# Substitutions at an antibody interface with a small acid-soluble spore protein

The target was an H-type small acid-soluble spore protein from Paenibacillus: MEAYRAKEIAESPDMITVSYFGVPVFIERVNVEAGTARIHPIDSPEEEQTVPVDVLNEEFNNDSELPFL

The starting binder was an antibody Fv: VH: QVQLVESGGGVVRPGRSLRLSCAASGFTFSDYSMNWVRQAPGKGLEWVAYISKSGSSKYYRDSVKGRFTISRDDSKNTLYLQMNSLRTEDTAVYYCARKLKAEEVMGKKLRITDVWGLGTTVTVSS VL: DIVMTQSPLSLSVTPGEPASISCRSSWSVLLFFGTYILDWYLQKPGHSPQLLIYLASNRYSGVPDRFSGSGSGTEYTLKISRVEAEDVGVYYCMQNLRGPPTFGQGTKLEIK

The site included a hydrophobic patch around Tyr20, Phe21 and Val23, an acidic loop bearing Asp43 and Glu47, the stretch from Gln49 to Val55, and the tail from Glu65 to Leu69. Binder residues are marked VH or VL and numbered sequentially along each chain; unmarked residues are the target's. All structures and binding changes came from computational prediction, not measurement.

## The hydrophobic patch and its surroundings

The first variant was VH K108V + VL N96W. VH Lys108 had rested against Val23, while VL Asn96 contacted Phe68 and hydrogen-bonded to its backbone. Following these substitutions, the target was predicted to be bound better than by the starting design, and the variant became the current lead. VH Val108 touched Gly22, Val23 and Leu66, and VL Trp96 met Leu69. Nonpolar side chains plausibly suited these surfaces, though neither was tested alone.

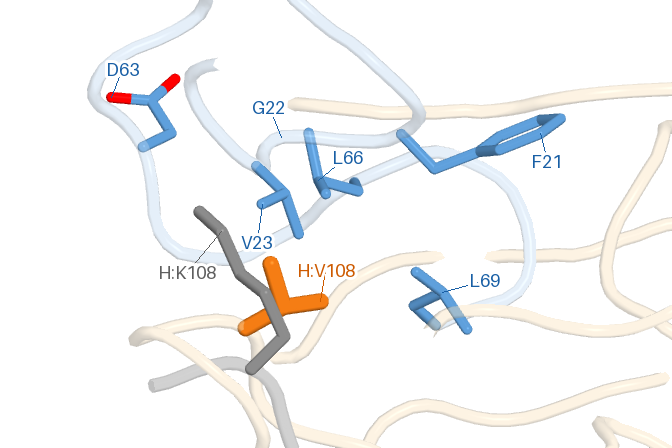
VH K108V is shown near Gly22, Val23 and Leu66, with the old side chain gray, the new one orange and target residues blue. In every panel, a dashed line is a polar contact in that particular model; the text counts only contacts that most of the models share.

VL F33V + VL R98Q replaced a phenylalanine touching Ser44 and Glu47 and an arginine that paired with Asp54 beside Val55. This mutant's predicted binding was diminished. VL Val33 still touched Glu47 but lost a backbone hydrogen bond to it, and VL Gln98 kept only Val55. Either loss could have contributed.

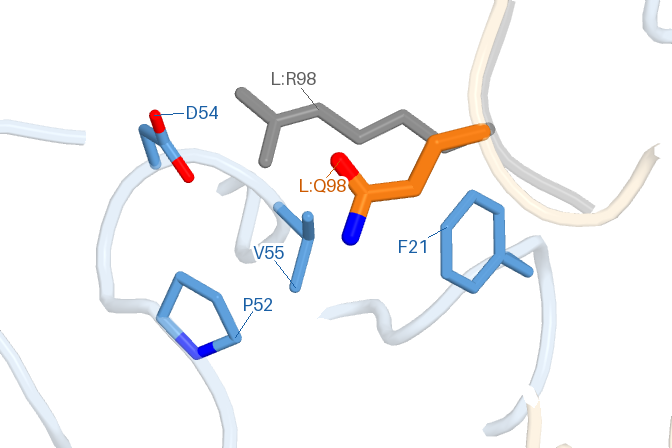
VL R98Q is shown beside Asp54 and Val55.

In VH L110D + VL L31I, the VH leucine had no steady partner, whereas VL Leu31 lay against Tyr20 and Val23, its backbone bonded to Gln49. Placed in the current lead, the pair shifted predicted binding very unfavorably. No reliable pose emerged, so contacts could not explain why.

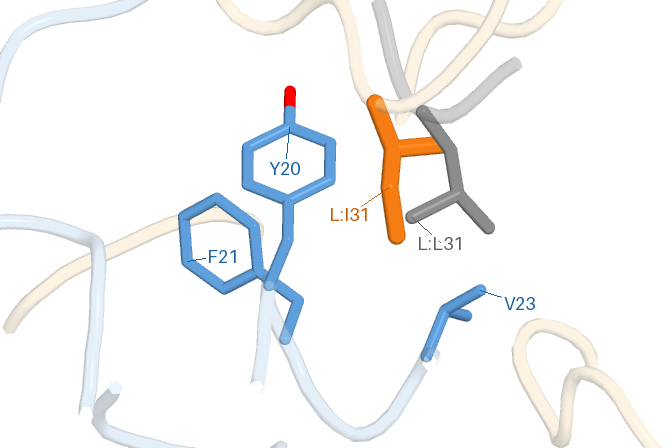
VL L31I is shown with Tyr20, Phe21 and Val23.

VH K53R + VL L97G changed a lysine that grazed Glu65 and a leucine resting on Phe21. In predicted binding, the variant was severely impaired, and its placement was uncertain. Glycine may have left Phe21 uncovered or loosened CDR-L3.

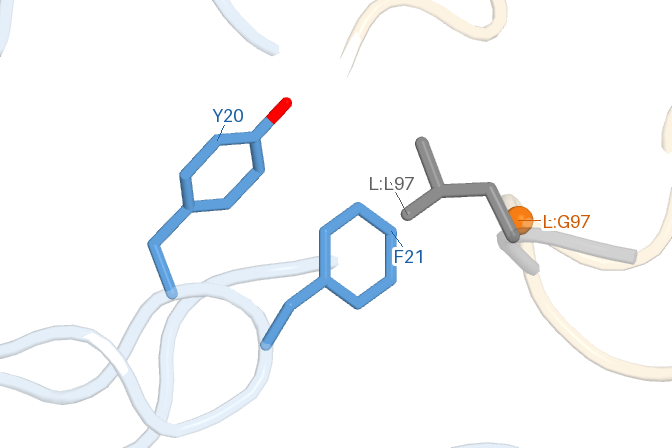
VL L97G is shown beside Tyr20 and Phe21.

VH S52G + VL L31V altered a serine that brushed Glu65 and, again, the leucine against Tyr20 and Val23. Following these substitutions, the target was predicted to be bound far worse than by the current lead, with no dependable pose. Valine, like isoleucine, branches close to the backbone, which may have suited this part of CDR-L1 poorly.

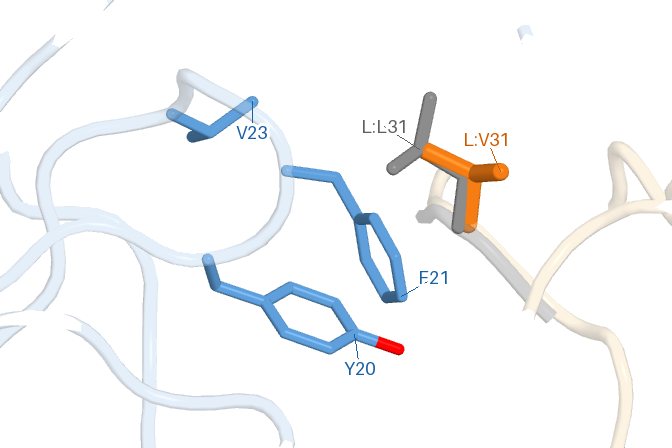
VL L31V is shown with Tyr20, Phe21 and Val23.

VH R111T + VL R98L removed two arginines, the first without a steady contact and the second paired with Asp54. This mutant's predicted binding was roughly preserved, and the current lead stayed. VL Leu98 only grazed Val55, while VH Thr111 hydrogen-bonded to the Leu69 backbone. Either the salt bridge was dispensable or new contacts offset its loss.

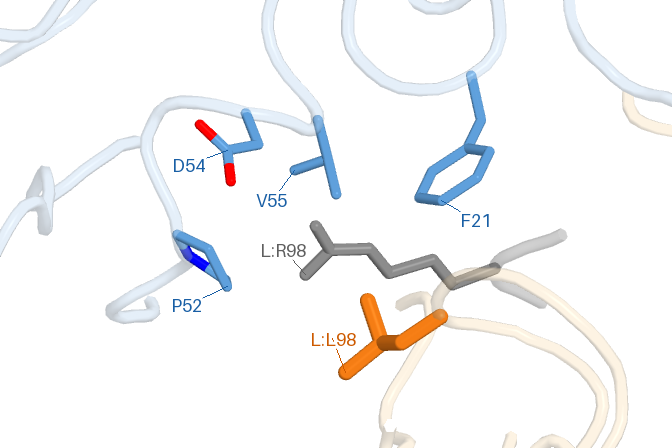
VL R98L is shown beside Asp54 and Val55.

VH V108I + VL L97F enlarged the valine touching Gly22, Val23 and Leu66 and the leucine on Phe21. Placed in the current lead, they shifted predicted binding unfavorably. VH Ile108 touched Phe21 and Val23, and VL Phe97 touched Tyr20 and Phe21. Two larger side chains converging on Phe21 may have crowded the patch.

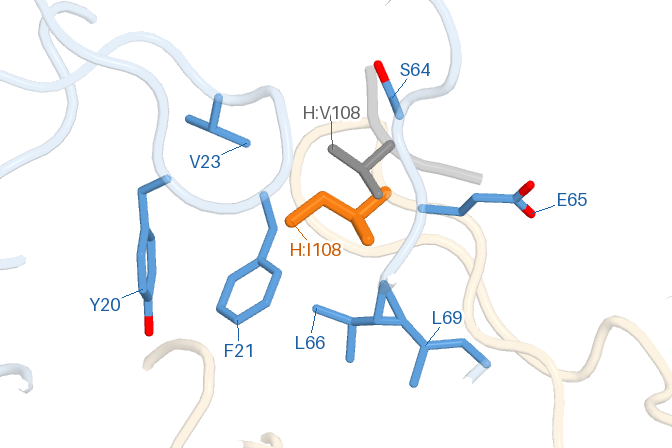
VH V108I is shown with Phe21, Val23 and Leu66.

## CDR-L1 and the target's strands

VL L30Q + VL F32V changed a leucine that touched Gln49 and bonded through its backbone to Tyr20, and a phenylalanine with broad contacts including Tyr20, Val23, Pro41 and Gln49. In predicted binding, the variant was improved, and it became the current lead. VL Gln30 kept the backbone bond and added a hydrogen bond to Gln49, while VL Val32 touched only Val23. A polar partner for Gln49 or relief from a bulky ring may have outweighed the lost packing.

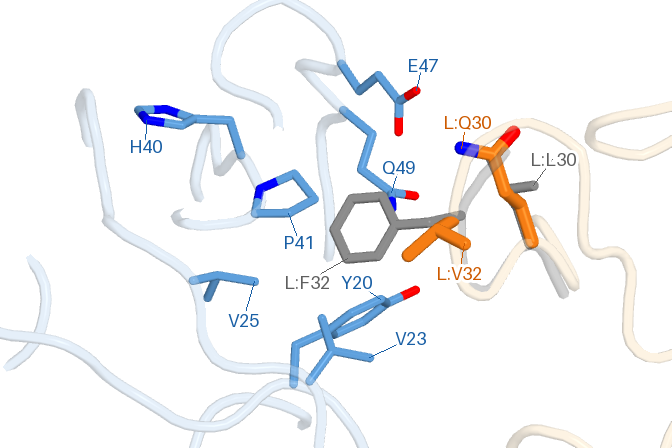
VL L30Q + VL F32V is shown with Tyr20, Val23, Pro41 and Gln49.

VL W27Y + VL F33P replaced the tryptophan lying over Thr36, Val51 and Pro52 and the phenylalanine against Glu47. Following these substitutions, the target was predicted to be bound far worse, and the complex could not be modelled confidently. Proline restricts the backbone and might have distorted CDR-L1.

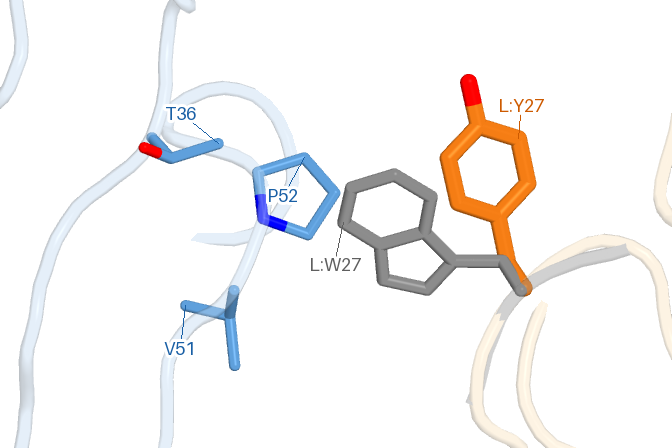
VL W27Y is overlaid on the current lead's pose near Thr36, Val51 and Pro52.

VL F33N + VL I37V changed the same phenylalanine on Glu47 and an isoleucine touching Leu69. This mutant's predicted binding was greatly diminished. Both substitutions reduced nonpolar surface, but without a trustworthy pose that explanation remained tentative.

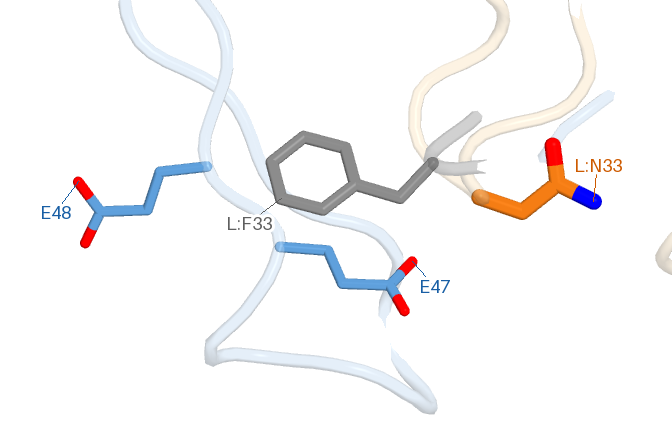
VL F33N is overlaid on the current lead's pose near Glu47 and Glu48.

VL L31M + VL R98Y replaced the leucine contacting Val23 and Gln49 and the arginine paired with Asp54. Placed in the current lead, they shifted predicted binding very unfavorably. VL Met31 kept the backbone bond to Gln49 but lost Val23. VL Tyr98 traded the salt bridge for a hydrogen bond to Tyr20 and wider packing, while VH Met106 lost Pro41 and VH Val108 lost Val23. The tyrosine's contacts apparently could not compensate for a poorer fit around Val23.

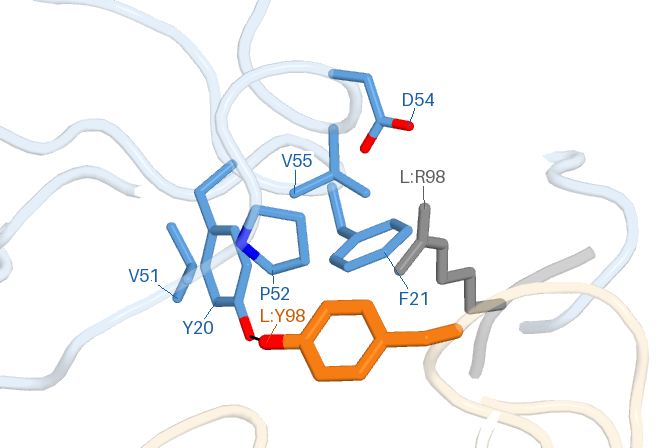
VL R98Y is shown with Tyr20, Phe21, Pro52, Asp54 and Val55.

VL L31P + VL I37V altered the leucine on Val23 and the isoleucine on Leu69. In predicted binding, the variant was severely impaired, and no clear pose resulted. Proline may have disturbed the backbone geometry that held Gln49, although the valine could also have contributed.

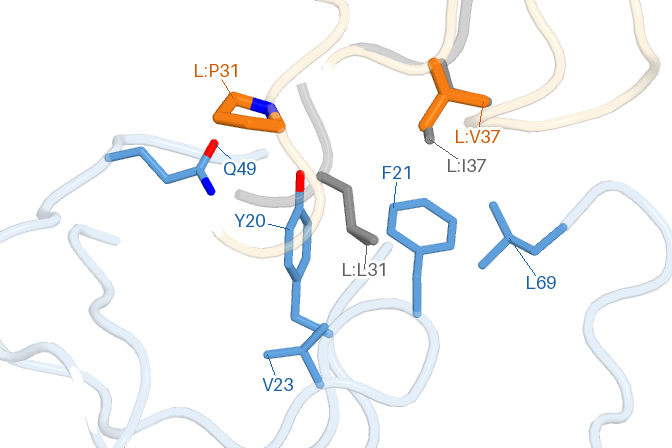
VL L31P + VL I37V is overlaid on the current lead's pose near Val23, Gln49 and Leu69.

## The VH loops, the tail and the acidic loop

VH K99I + VL L97F replaced a lysine hydrogen-bonded to the Phe68 backbone and the leucine on Phe21. Following these substitutions, the target was predicted to be bound far worse. VL Phe97 again reached Tyr20 and Phe21, but VH Ile99 found no steady partner, VH Tyr59 lost Pro67 and VL Trp96 lost Leu69. An isoleucine side chain cannot donate a hydrogen bond, which may have loosened the tail.

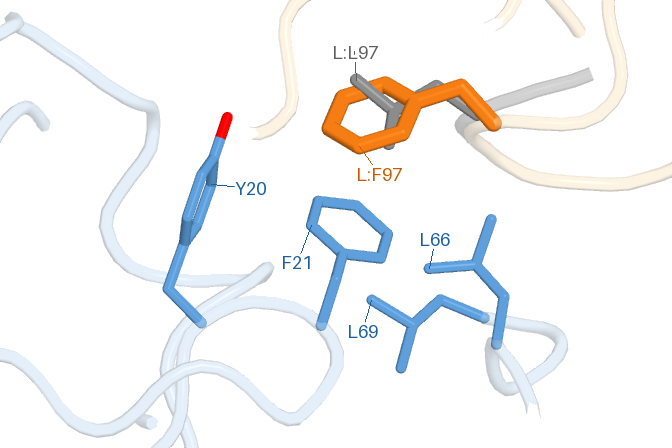
VL L97F is shown with Tyr20, Phe21 and Leu69.

VH Y50Q + VH L110T changed a tyrosine then lacking a steady contact and a leucine that now rested on Leu69. This mutant's predicted binding was greatly diminished. VH Gln50 hydrogen-bonded to the Pro67 backbone, but VH Thr110 scarcely reached Leu69 and VL Trp96 lost its packing there. The new bond seemingly did not repay the loss of nonpolar cover.

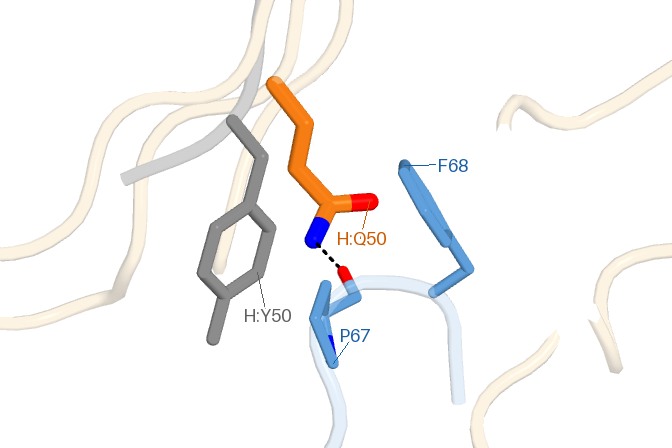
VH Y50Q is shown beside Pro67 and Phe68.

VH L100K + VH M106K replaced a leucine with no lasting target contact and a methionine against Val23 and Pro41. Placed in the current lead, they shifted predicted binding favorably and were carried forward. VH Lys106 kept both contacts and added a salt bridge to Asp43 and a hydrogen bond to Ser44. Its hydrocarbon stem probably stood in for methionine while its charged tip reached the acidic loop. VH Lys100 made no steady contact, but its charge might also have helped against this acidic target.

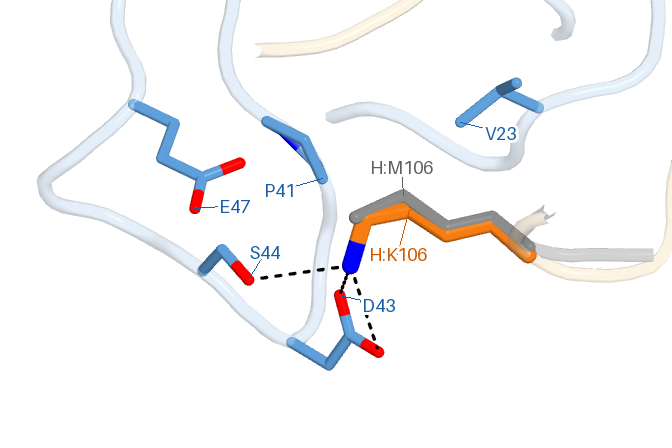
VH M106K is shown with Val23, Pro41, Asp43 and Ser44.

## The VL contacts near Pro52 and Phe68

VL W27Q + VL Q30N changed the tryptophan on Val51 and Pro52 and the glutamine whose backbone bonded to Tyr20. In predicted binding, the variant was severely impaired. VL Gln27 only brushed Pro52, and VL Asn30 kept the backbone bond. Farther away, VH Lys99 lost a bond to Pro67, and VH Leu110 and VL Ile37 lost Leu69, suggesting that the tail had shifted.

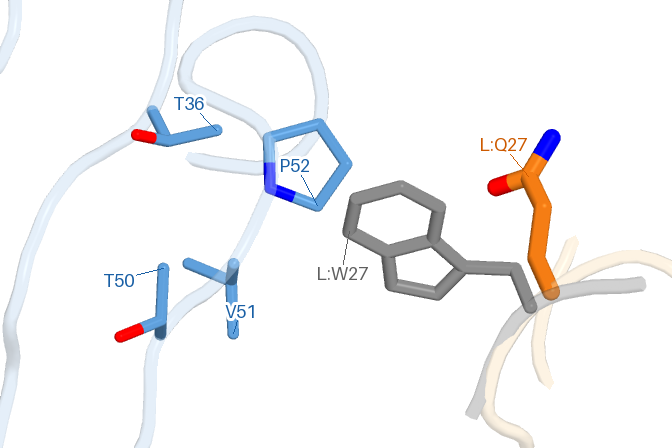
VL W27Q is shown near Val51 and Pro52.

VL W27Q + VL W96S replaced that same tryptophan and the one holding Phe68 and Leu69. Following these substitutions, the target was predicted to be bound about as well as by the current lead, which was retained. VL Gln27 again grazed Pro52, while VL Ser96 touched Phe68 and bonded to its backbone. New tail contacts from VH Tyr50, VH Tyr59 and VH Arg111 may have compensated, so neither tryptophan appeared indispensable.

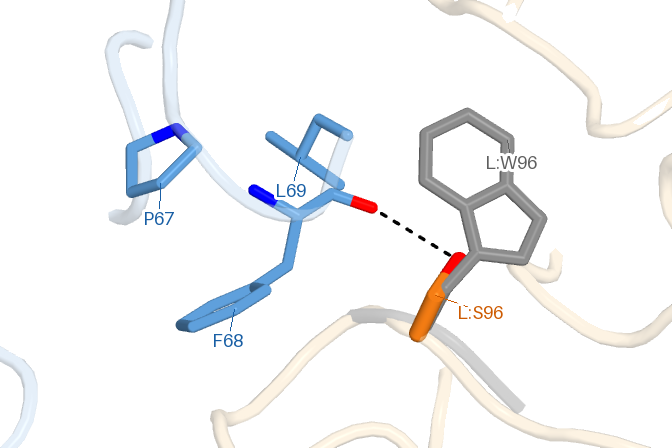
VL W96S is shown with Pro67, Phe68 and Leu69.

## The whole interface

The best design carried VH L100K + M106K + K108V and VL L30Q + F32V + N96W. It was predicted to bind far better than the start, with a confidently modelled interface.

Its sequence was: VH: QVQLVESGGGVVRPGRSLRLSCAASGFTFSDYSMNWVRQAPGKGLEWVAYISKSGSSKYYRDSVKGRFTISRDDSKNTLYLQMNSLRTEDTAVYYCARKKKAEEVKGVKLRITDVWGLGTTVTVSS VL: DIVMTQSPLSLSVTPGEPASISCRSSWSVQLVFGTYILDWYLQKPGHSPQLLIYLASNRYSGVPDRFSGSGSGTEYTLKISRVEAEDVGVYYCMQWLRGPPTFGQGTKLEIK

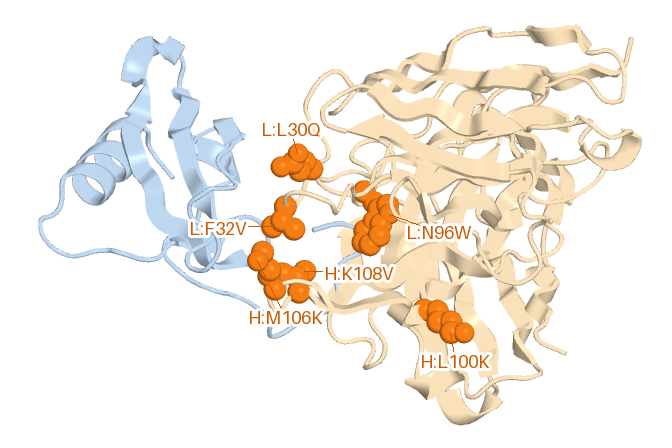
The final complex is shown with the target pale blue, the binder pale orange and the side chains that differ from the start as orange spheres.

Because substitutions came in pairs, preferences at single positions remained inferences. At the patch around Phe21 and Val23, the predictions favored modest aliphatic side chains: valine at VH 108 and VL 32, and leucine at VL 31 and VL 97. Backbone hydrogen bonds from VL Gln30 to Tyr20 and from VL Leu31 to Gln49 flanked this packing, and VL Phe33 lay against Glu47.

At the tail, they favored nonpolar cover for Leu69 from VH Leu110, VL Ile37 and VL Trp96, with VH Lys99 and VH Tyr50 bonding to the target's backbone. They also favored positive charge near acidic residues, notably VH Lys106 at Asp43. VH Lys53 and VH Arg111 paired with Glu65, and VL Arg98 with Asp54, though those two arginines had proved replaceable together in an earlier lead.

The predictions disfavored every variant that replaced VL Leu31, VL Phe33, VL Ile37, VL Leu97 or VH Leu110. Added aromatic bulk at VL 97 or VL 98 widened local contacts yet appeared only in poorer variants. Overall, they favored a close fit on the hydrophobic patch, a well-enclosed tail and complementary charge around the edges.